# A minibinder against a Halarchaeum PadR domain

The surface covered by the binder spans two strands of the target, the neighbouring helices and the loops that join them. It mixes small residues with long, charged side chains. The target is the transcription regulator PadR N-terminal domain-containing protein from Halarchaeum, and the binder is an 84-residue miniprotein that faces it mainly through strands.

Target sequence: MTEPTDAGRGARTTLDESASDKLAHLTAFQRDLLHALDRCGPSKGLTVKRAVGEYYGEEVNHGRLYPNLDALADAGLIAKREVDGRTNEYELTERGRRALRARREWTASGGASA

Starting binder sequence: SEIEEFLKTFLKDGVIAELIKEGPNLIEIKLHPKKFSKEIEEIISDIKDKLSSLGQVIINVEDEEGNYRMMIFDKYGNLIKEFQ

Backbone model:
């Protein structure tokens, strides 16, 4: 009887590449937007803009912010909903929260042992 | 809430249906089946048919093995995006 239990087999085969892939193609700015929403919770665009601007120490351009929020929504990582006729609110989806968790685990675990 | 009462009806089918977000124009649900099956597809359809008139409906499904799917339906019940 061999021990081909492959200590990491179950974990690696259970954590699918699509969860990891969801953040791999994002720009740093897009990832920072996800983290801002993770910190702030459901937020209007202006709130996200201010939060990221404080982090960068400079004002975030309106014309850069909203296309990147839309790209994240198109990727299913955040939800965009109309709150009243002219205002949108943004928040992480469960998929977005899952992706952030997977990345945190990836960065914290250090990968394969020895 | 009335949505939570509706979702509890799926316990008889062996599926825990969790309300993640109930807000204006957006409802997000997570379904916890043992495995993906035709029965879960029927539950998804029931949820979207019941709730889409309230706004965008996001339905997440994760089985006990960690297989995952997310669907987004518009307020007319049309599937507009799907992710794994």
């Amino acid at each position: 009887m061999t021990e081909p239990t492959d200590a990491g087999r179950g974990a690696r085969t259970t954590l699918d590449e699509s969860a990891s892939d969801k953040l791999a193609h994002l720009t740093a700015f897009q990832r920072d937007l996800l983290h801002a929403l993770d910190r702030c919770g459901p937020s209007k665009g202006l709130t996200v803009k201010r939060a990221v601007g404080e982090y960068y120490g400079e004002e975030v351009n309106h014309g850069r912010l909203y296309p990147n929020l839309d790209a994240l929504a198109d990727a299913g990582l955040i939800a965009k909903r109309e709150v009243d006729g002219r205002t949108n609110e943004y928040e992480l989806t469960e998929r977005g929260r899952r992706a952030l968790r997977a990345r945190r685990e990836w960065t914290a675990s250090g990968g394969a042992s020895a | 809430s009335e949505i939570e009462e509706f979702l509890k009806t799926f316990l008889k089918d062996g599926v825990i249906a969790e309300l993640i977000k109930e807000g204006p124009n957006l409802i997000e649900i997570k379904l916890h089946p043992k495995k993906f099956s035709k029965e879960i597809e029927e539950i998804i359809s029931d949820i979207k048919d019941k709730l889409s008139s309230l706004g965008q409906v996001i339905i997440n499904v994760e089985d006990e093995e960690g297989n995952y799917r997310m669907m987004i339906f518009d307020k007319y019940g049309n599937l507009i995006k799907e992710f794994q």

All structures and binding outcomes here are predictions, with no measured affinities behind them. Each round makes one or two mutations in the parent, the best design up to that point, and is compared with it.

## The strand surface at target Arg81 and Glu91

Once G23H and I72F are made in round 1, the predicted interaction with the target is strengthened. In the binder's first strand, Gly23 only grazes target Arg81, whereas His23 lies against it and hydrogen bonds to target Glu91, as suits a flat, polar ring. Position 72, in the fourth strand, has no lasting target contact before or after. The pose also shifts: binder Met70 reaches target Thr93, and binder Asn25 loses its hydrogen bond to the backbone of target Glu82. Histidine offers the more visible explanation, but the two effects cannot be separated. Both mutations are carried forward.

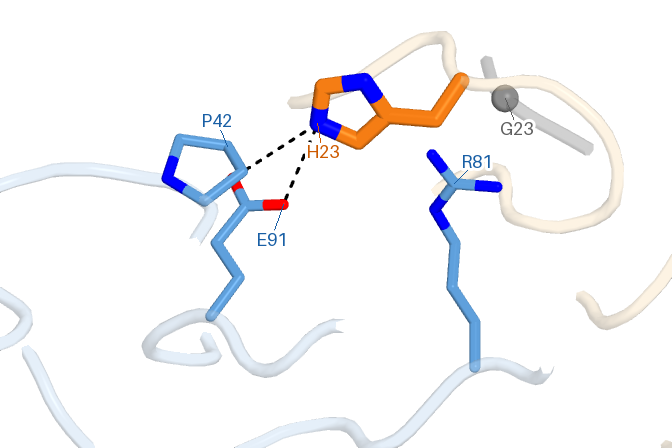
G23H beside target Arg81 and Glu91, with the old side chain in gray, the new one in orange and target residues in blue. Throughout, dashed lines are the polar contacts of just the one model drawn; the description keeps to bonds found in a majority of the models.

## The helix at target Glu94, Arg95 and Arg98, and its surroundings

For the E62K and M70P variant of round 2, we would expect binding to be far weaker than the parent's. Glu62, in the binder's third strand, forms a salt bridge with target Arg98, while Met70, in the fourth, rests against target Gly76, Thr93 and Arg95. The variant cannot be placed reliably. Lysine could repel Arg98 and proline could disrupt its strand, so either may be responsible.

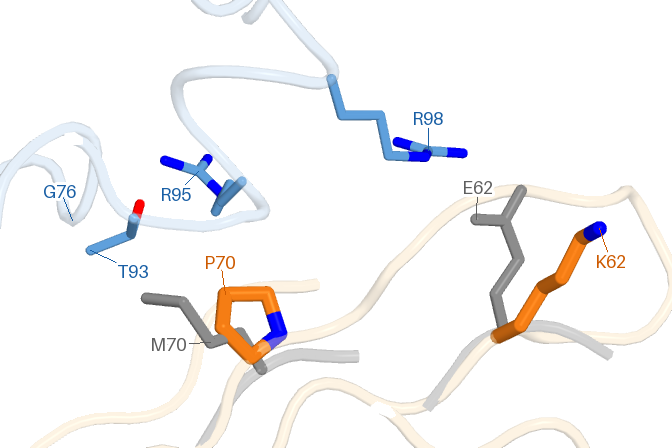
M70P and E62K laid onto the earlier pose, near target Gly76, Thr93, Arg95 and Arg98.

Round 3 brings Y68R, predicted to be strongly unfavorable. Tyr68, in the binder's fourth strand, lies against target Arg95 and Arg98 and hydrogen bonds to the Arg95 backbone. With arginine, no dependable pose emerges. An aromatic ring suits the flat ends of arginine side chains, and the mutation probably both forfeits that fit and crowds positive charges together.

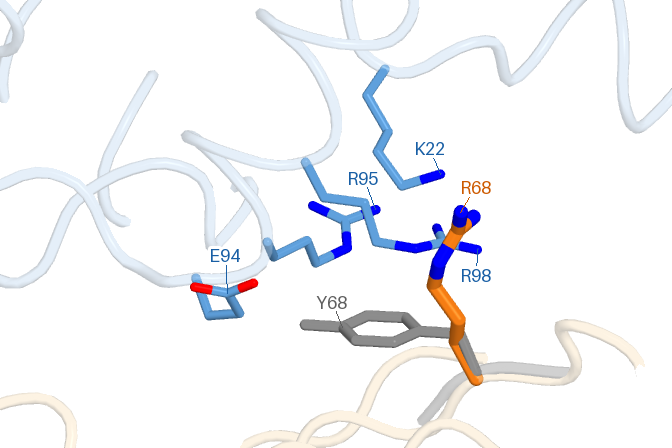
Y68R laid onto the earlier pose, near target Glu94, Arg95 and Arg98.

With L26K and E62N in round 4, the modelled interaction is severely undermined. Leu26, in the binder's second strand, contacts target Arg81, and Glu62 pairs with target Arg98. The variant's placement is uncertain. Lysine would bring positive charge toward Arg81, and neutral asparagine cannot form a salt bridge, but their shares of the loss are unknown.

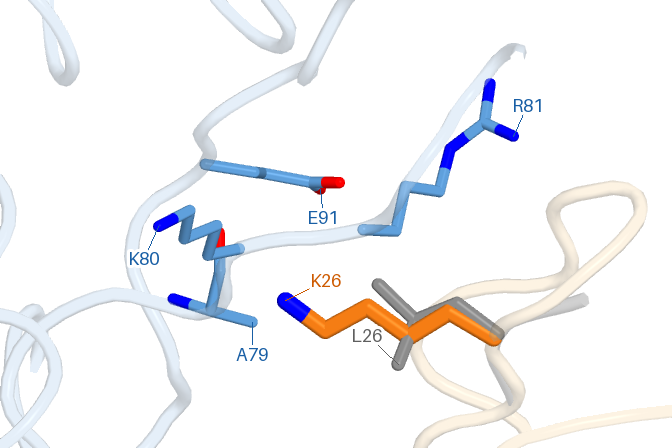
L26K laid onto the earlier pose, near target Ala79, Arg81 and Glu91.

For N60Q, in round 5, expected binding falls far below the parent's. Asn60, in the binder's third strand, sits against target Glu94, while the glutamine variant finds no convincing pose. The amide is retained and the side chain is just one methylene longer, which suggests little tolerance for extra length here.

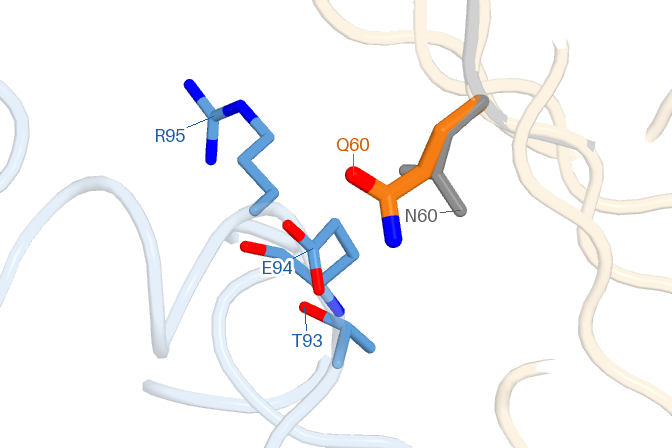
N60Q laid onto the earlier pose, near target Thr93, Glu94 and Arg95.

In round 6, Y68I with M70L is computed to be highly unfavorable. These fourth-strand binder residues together cover target Gly76, Thr93, Arg95 and Arg98, and the variant has no trustworthy placement. Isoleucine lacks tyrosine's ring and hydroxyl, and leucine is branched where methionine is flexible. Round 3 makes the loss of tyrosine a plausible cause, although leucine may contribute.

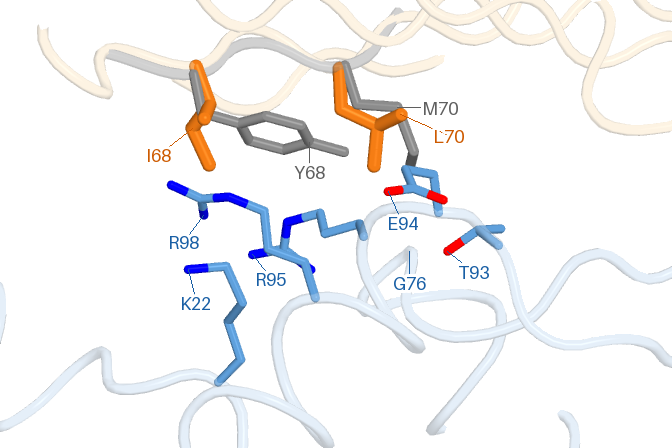
Y68I and M70L laid onto the earlier pose, near target Gly76, Thr93, Arg95 and Arg98.

## Around target Thr93 and Glu94

Once I58T is made in round 7, the predicted interaction is greatly weakened. Ile58, in the binder's third strand, only brushes target Ala79 and Thr93, and threonine keeps no consistent contact. Binder Lys81 also loses a hydrogen bond to the backbone of target Ala73. These small changes hardly explain so large a loss; the hydrophobic isoleucine may support the binder's own structure.

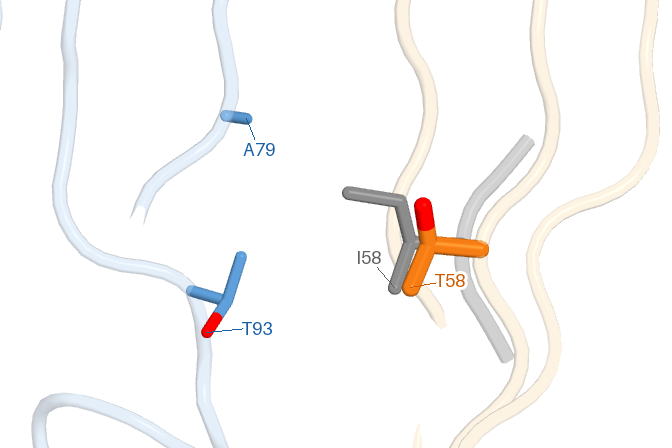
I58T beside target Ala79 and Thr93.

For the E28S variant of round 8, we would expect much weaker binding than the parent's. Glu28, in the binder's second strand, lies along target Thr93 and Glu94 and hydrogen bonds to the Glu94 backbone. With serine, the pose is unresolved. A carboxylate is well suited to accepting a backbone hydrogen bond, and serine is probably too short to take its place.

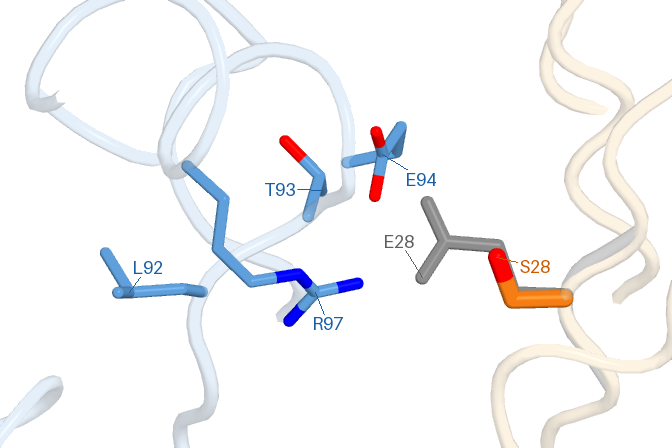
E28S laid onto the earlier pose, near target Thr93, Glu94 and Arg97.

Round 9 introduces I20L, which is predicted to be favorable. In the binder's first strand, Ile20 scarcely reaches target Glu94, whereas Leu20 settles against it. Moving the branch farther from the backbone may improve the fit to glutamate's aliphatic stem. Elsewhere, binder Gln56 gains a hydrogen bond to the backbone of target Lys80, and binder Met70 leaves target Thr93. Leu20 joins the parent.

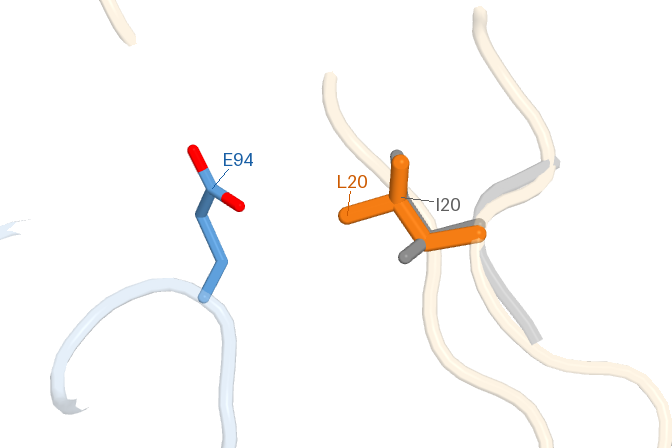
I20L beside target Glu94, with the old binder laid onto the new pose.

After P24V and N60K in round 10, the modelled interaction is sharply undermined. Pro24, in a binder loop, makes a backbone hydrogen bond to target Arg81, and Asn60 contacts target Glu94. The variant does not dock convincingly, although lysine might seem a natural partner for glutamate. Its length may be a problem, as suspected for glutamine, or losing proline may loosen the loop.

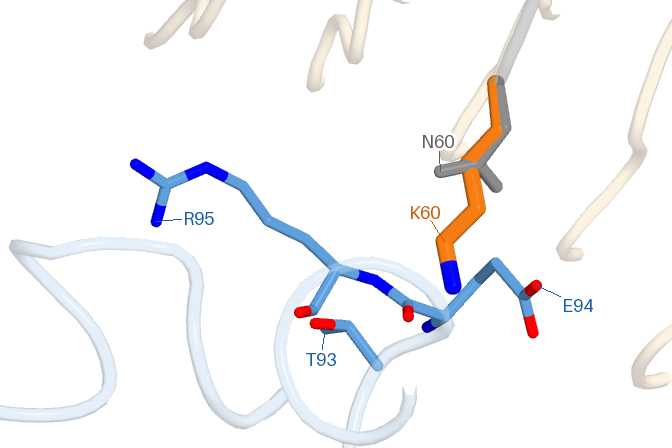
N60K laid onto the earlier pose, near target Thr93, Glu94 and Arg95.

For E28P with Q56P, in round 11, binding is expected to be far weaker than the parent's. Binder Glu28 contacts target Thr93 and bonds to the backbone of target Glu94, while Gln56, in the third strand, bonds to that of target Lys80. No reliable pose is found. Proline lacks both a polar side chain and a backbone amide hydrogen, so either mutation could remove a bond and distort a strand.

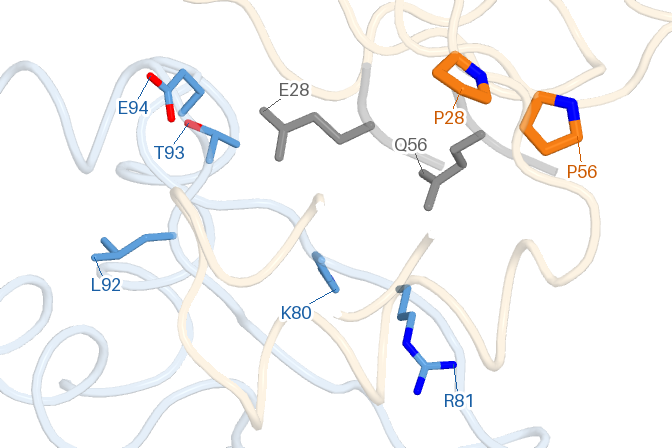
E28P and Q56P laid onto the earlier pose, near target Lys80, Thr93 and Glu94.

## Between target Gly76 and Arg98

In round 12, M70A is computed to be favorable. Binder Met70 touches target Gly76 and Arg95, whereas alanine makes no persistent contact. Binder Phe72, however, now meets Gly76, and binder Glu28 lies against target Glu94. Removing bulk may let these neighbours seat better, outweighing the loss of the Gln56 hydrogen bond and the approach of binder Glu62 to the similarly charged Glu94. Ala70 is carried forward.

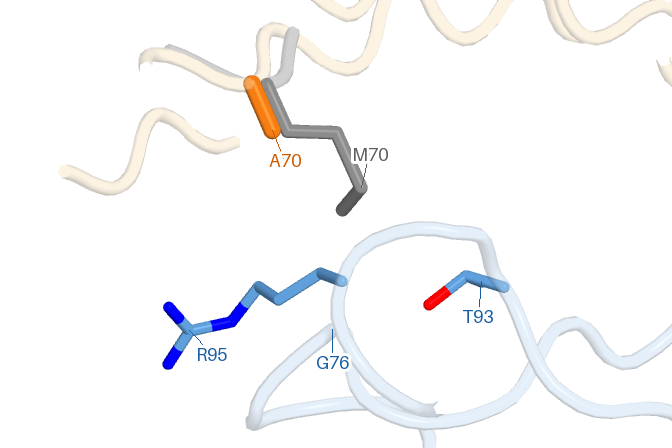
M70A beside target Gly76, Thr93 and Arg95.

Once Y68Q is made in round 13, the predicted interaction is weakened. Binder Gln68 touches target Arg98 and hydrogen bonds to it, but loses both of tyrosine's contacts with target Arg95. Binder Glu62 also moves away from target Glu94, without rescuing the design. As in rounds 3 and 6, the inference is that tyrosine's reach across both arginines is hard to replace.

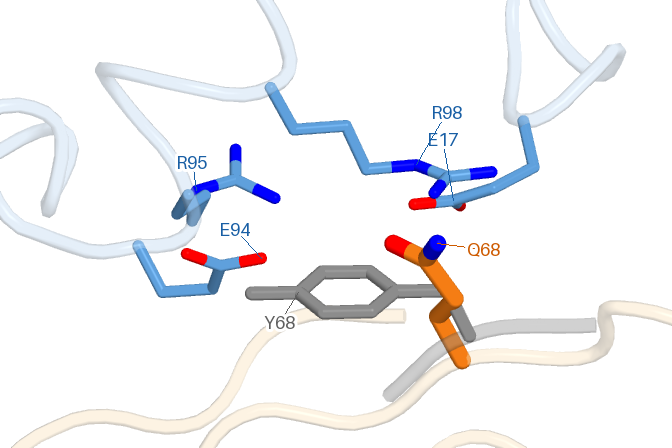
Y68Q beside target Arg95 and Arg98.

## Target Arg81, Glu91 and Glu94

For the H23Y variant of round 14, we would expect binding on par with the parent's. Like histidine, binder Tyr23 lies against target Arg81 and hydrogen bonds to target Glu91, suggesting that either polar ring serves. Binder Asn25 regains its backbone partner at target Glu82, while binder Pro24 loses its bond to Arg81 and Glu28 its packing against target Glu94. The parent keeps His23.

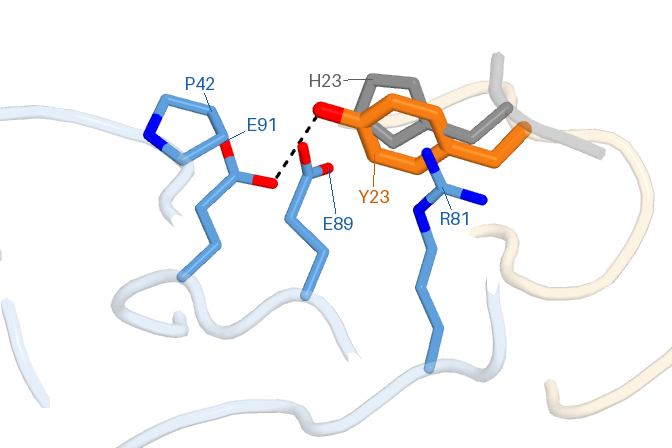
H23Y beside target Arg81 and Glu91.

Round 15 makes H23D, predicted to be unfavorable. Binder Asp23 still touches target Arg81, but replaces the hydrogen bond to target Glu91 with two negative charges in close proximity. That exchange probably outweighs a new contact between binder Leu26 and Glu91, and the easing of binder Glu62 away from target Glu94.

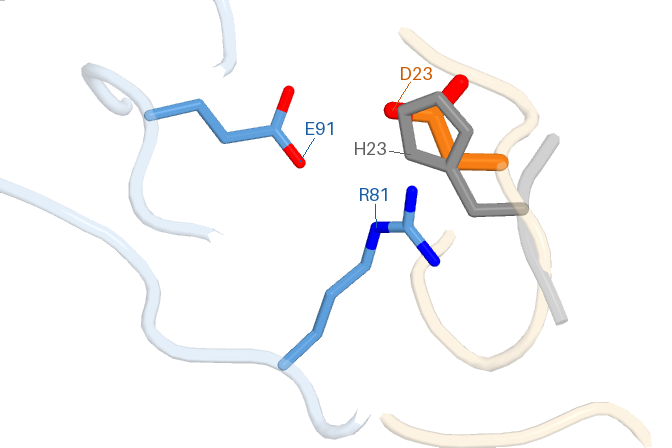
H23D beside target Arg81 and Glu91.

With L20E and K81N in round 16, the modelled interaction is heavily undermined. Binder Glu20 puts a negative charge beside target Glu94, where leucine supplied nonpolar contact. In the binder's fifth strand, Asn81 loses lysine's hydrogen bond to the backbone of target Ala73 and merely skims target Asp74. Binder Glu62 again withdraws from Glu94. Both repulsion and shortened reach are plausible causes, and the parent is retained.

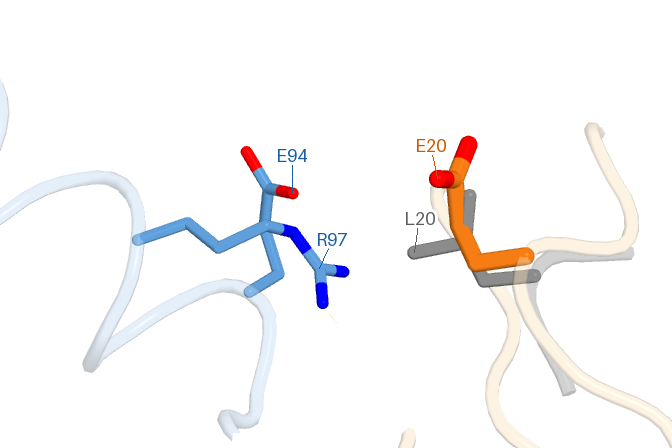
L20E beside target Glu94 and Arg97.

## The resulting interface

The best design is that of round 12, carrying I20L, G23H, M70A and I72F. It is predicted to bind far better than the starting design, and its interface is modelled with confidence.

Final binder sequence: SEIEEFLKTFLKDGVIAELLKEHPNLIEIKLHPKKFSKEIEEIISDIKDKLSSLGQVIINVEDEEGNYRAMFFDKYGNLIKEFQ

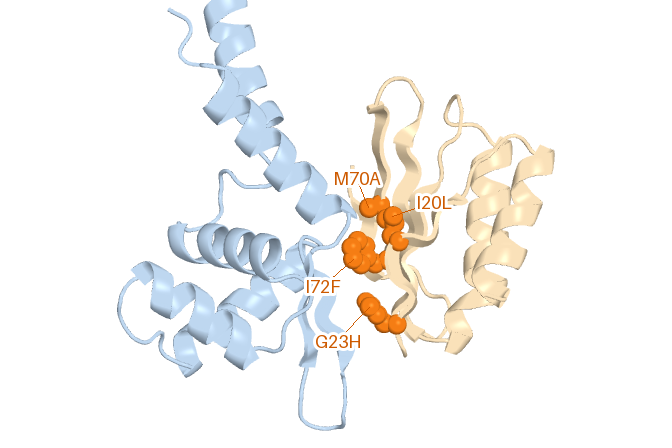
The final complex, with the target in pale blue, the binder in pale orange and side chains that differ from the start as orange spheres.

At the target's helix, the predictions favor a binder with tyrosine at position 68, spanning Arg95 and Arg98, and a long acidic side chain at 28, reaching the Glu94 backbone. Target Glu94 is best flanked by leucine at 20 and a short amide at 60. Binder Lys30 and Glu62 form salt bridges to target Glu94 and Arg98, respectively, though neither is tested alone.

At the target's strands, the predictions favor a hydrogen-bond-donating ring at binder position 23, histidine or tyrosine, between Arg81 and Glu91, with binder Lys21, Pro24 and Leu26 adding contacts. Near target Gly76, they favor a small residue at 70, with binder Phe72 and Phe83 covering the loop, and isoleucine over threonine at 58.

The changes to avoid, by these predictions, are removing the ring at 68, lengthening 60, shortening 28 and placing an acid at 23. Evidence from paired mutations, which is less certain, also argues against prolines in the binder's strands, an acid at 20, a shorter side chain at 81, and lysine at 26 or 62, facing the target's arginines.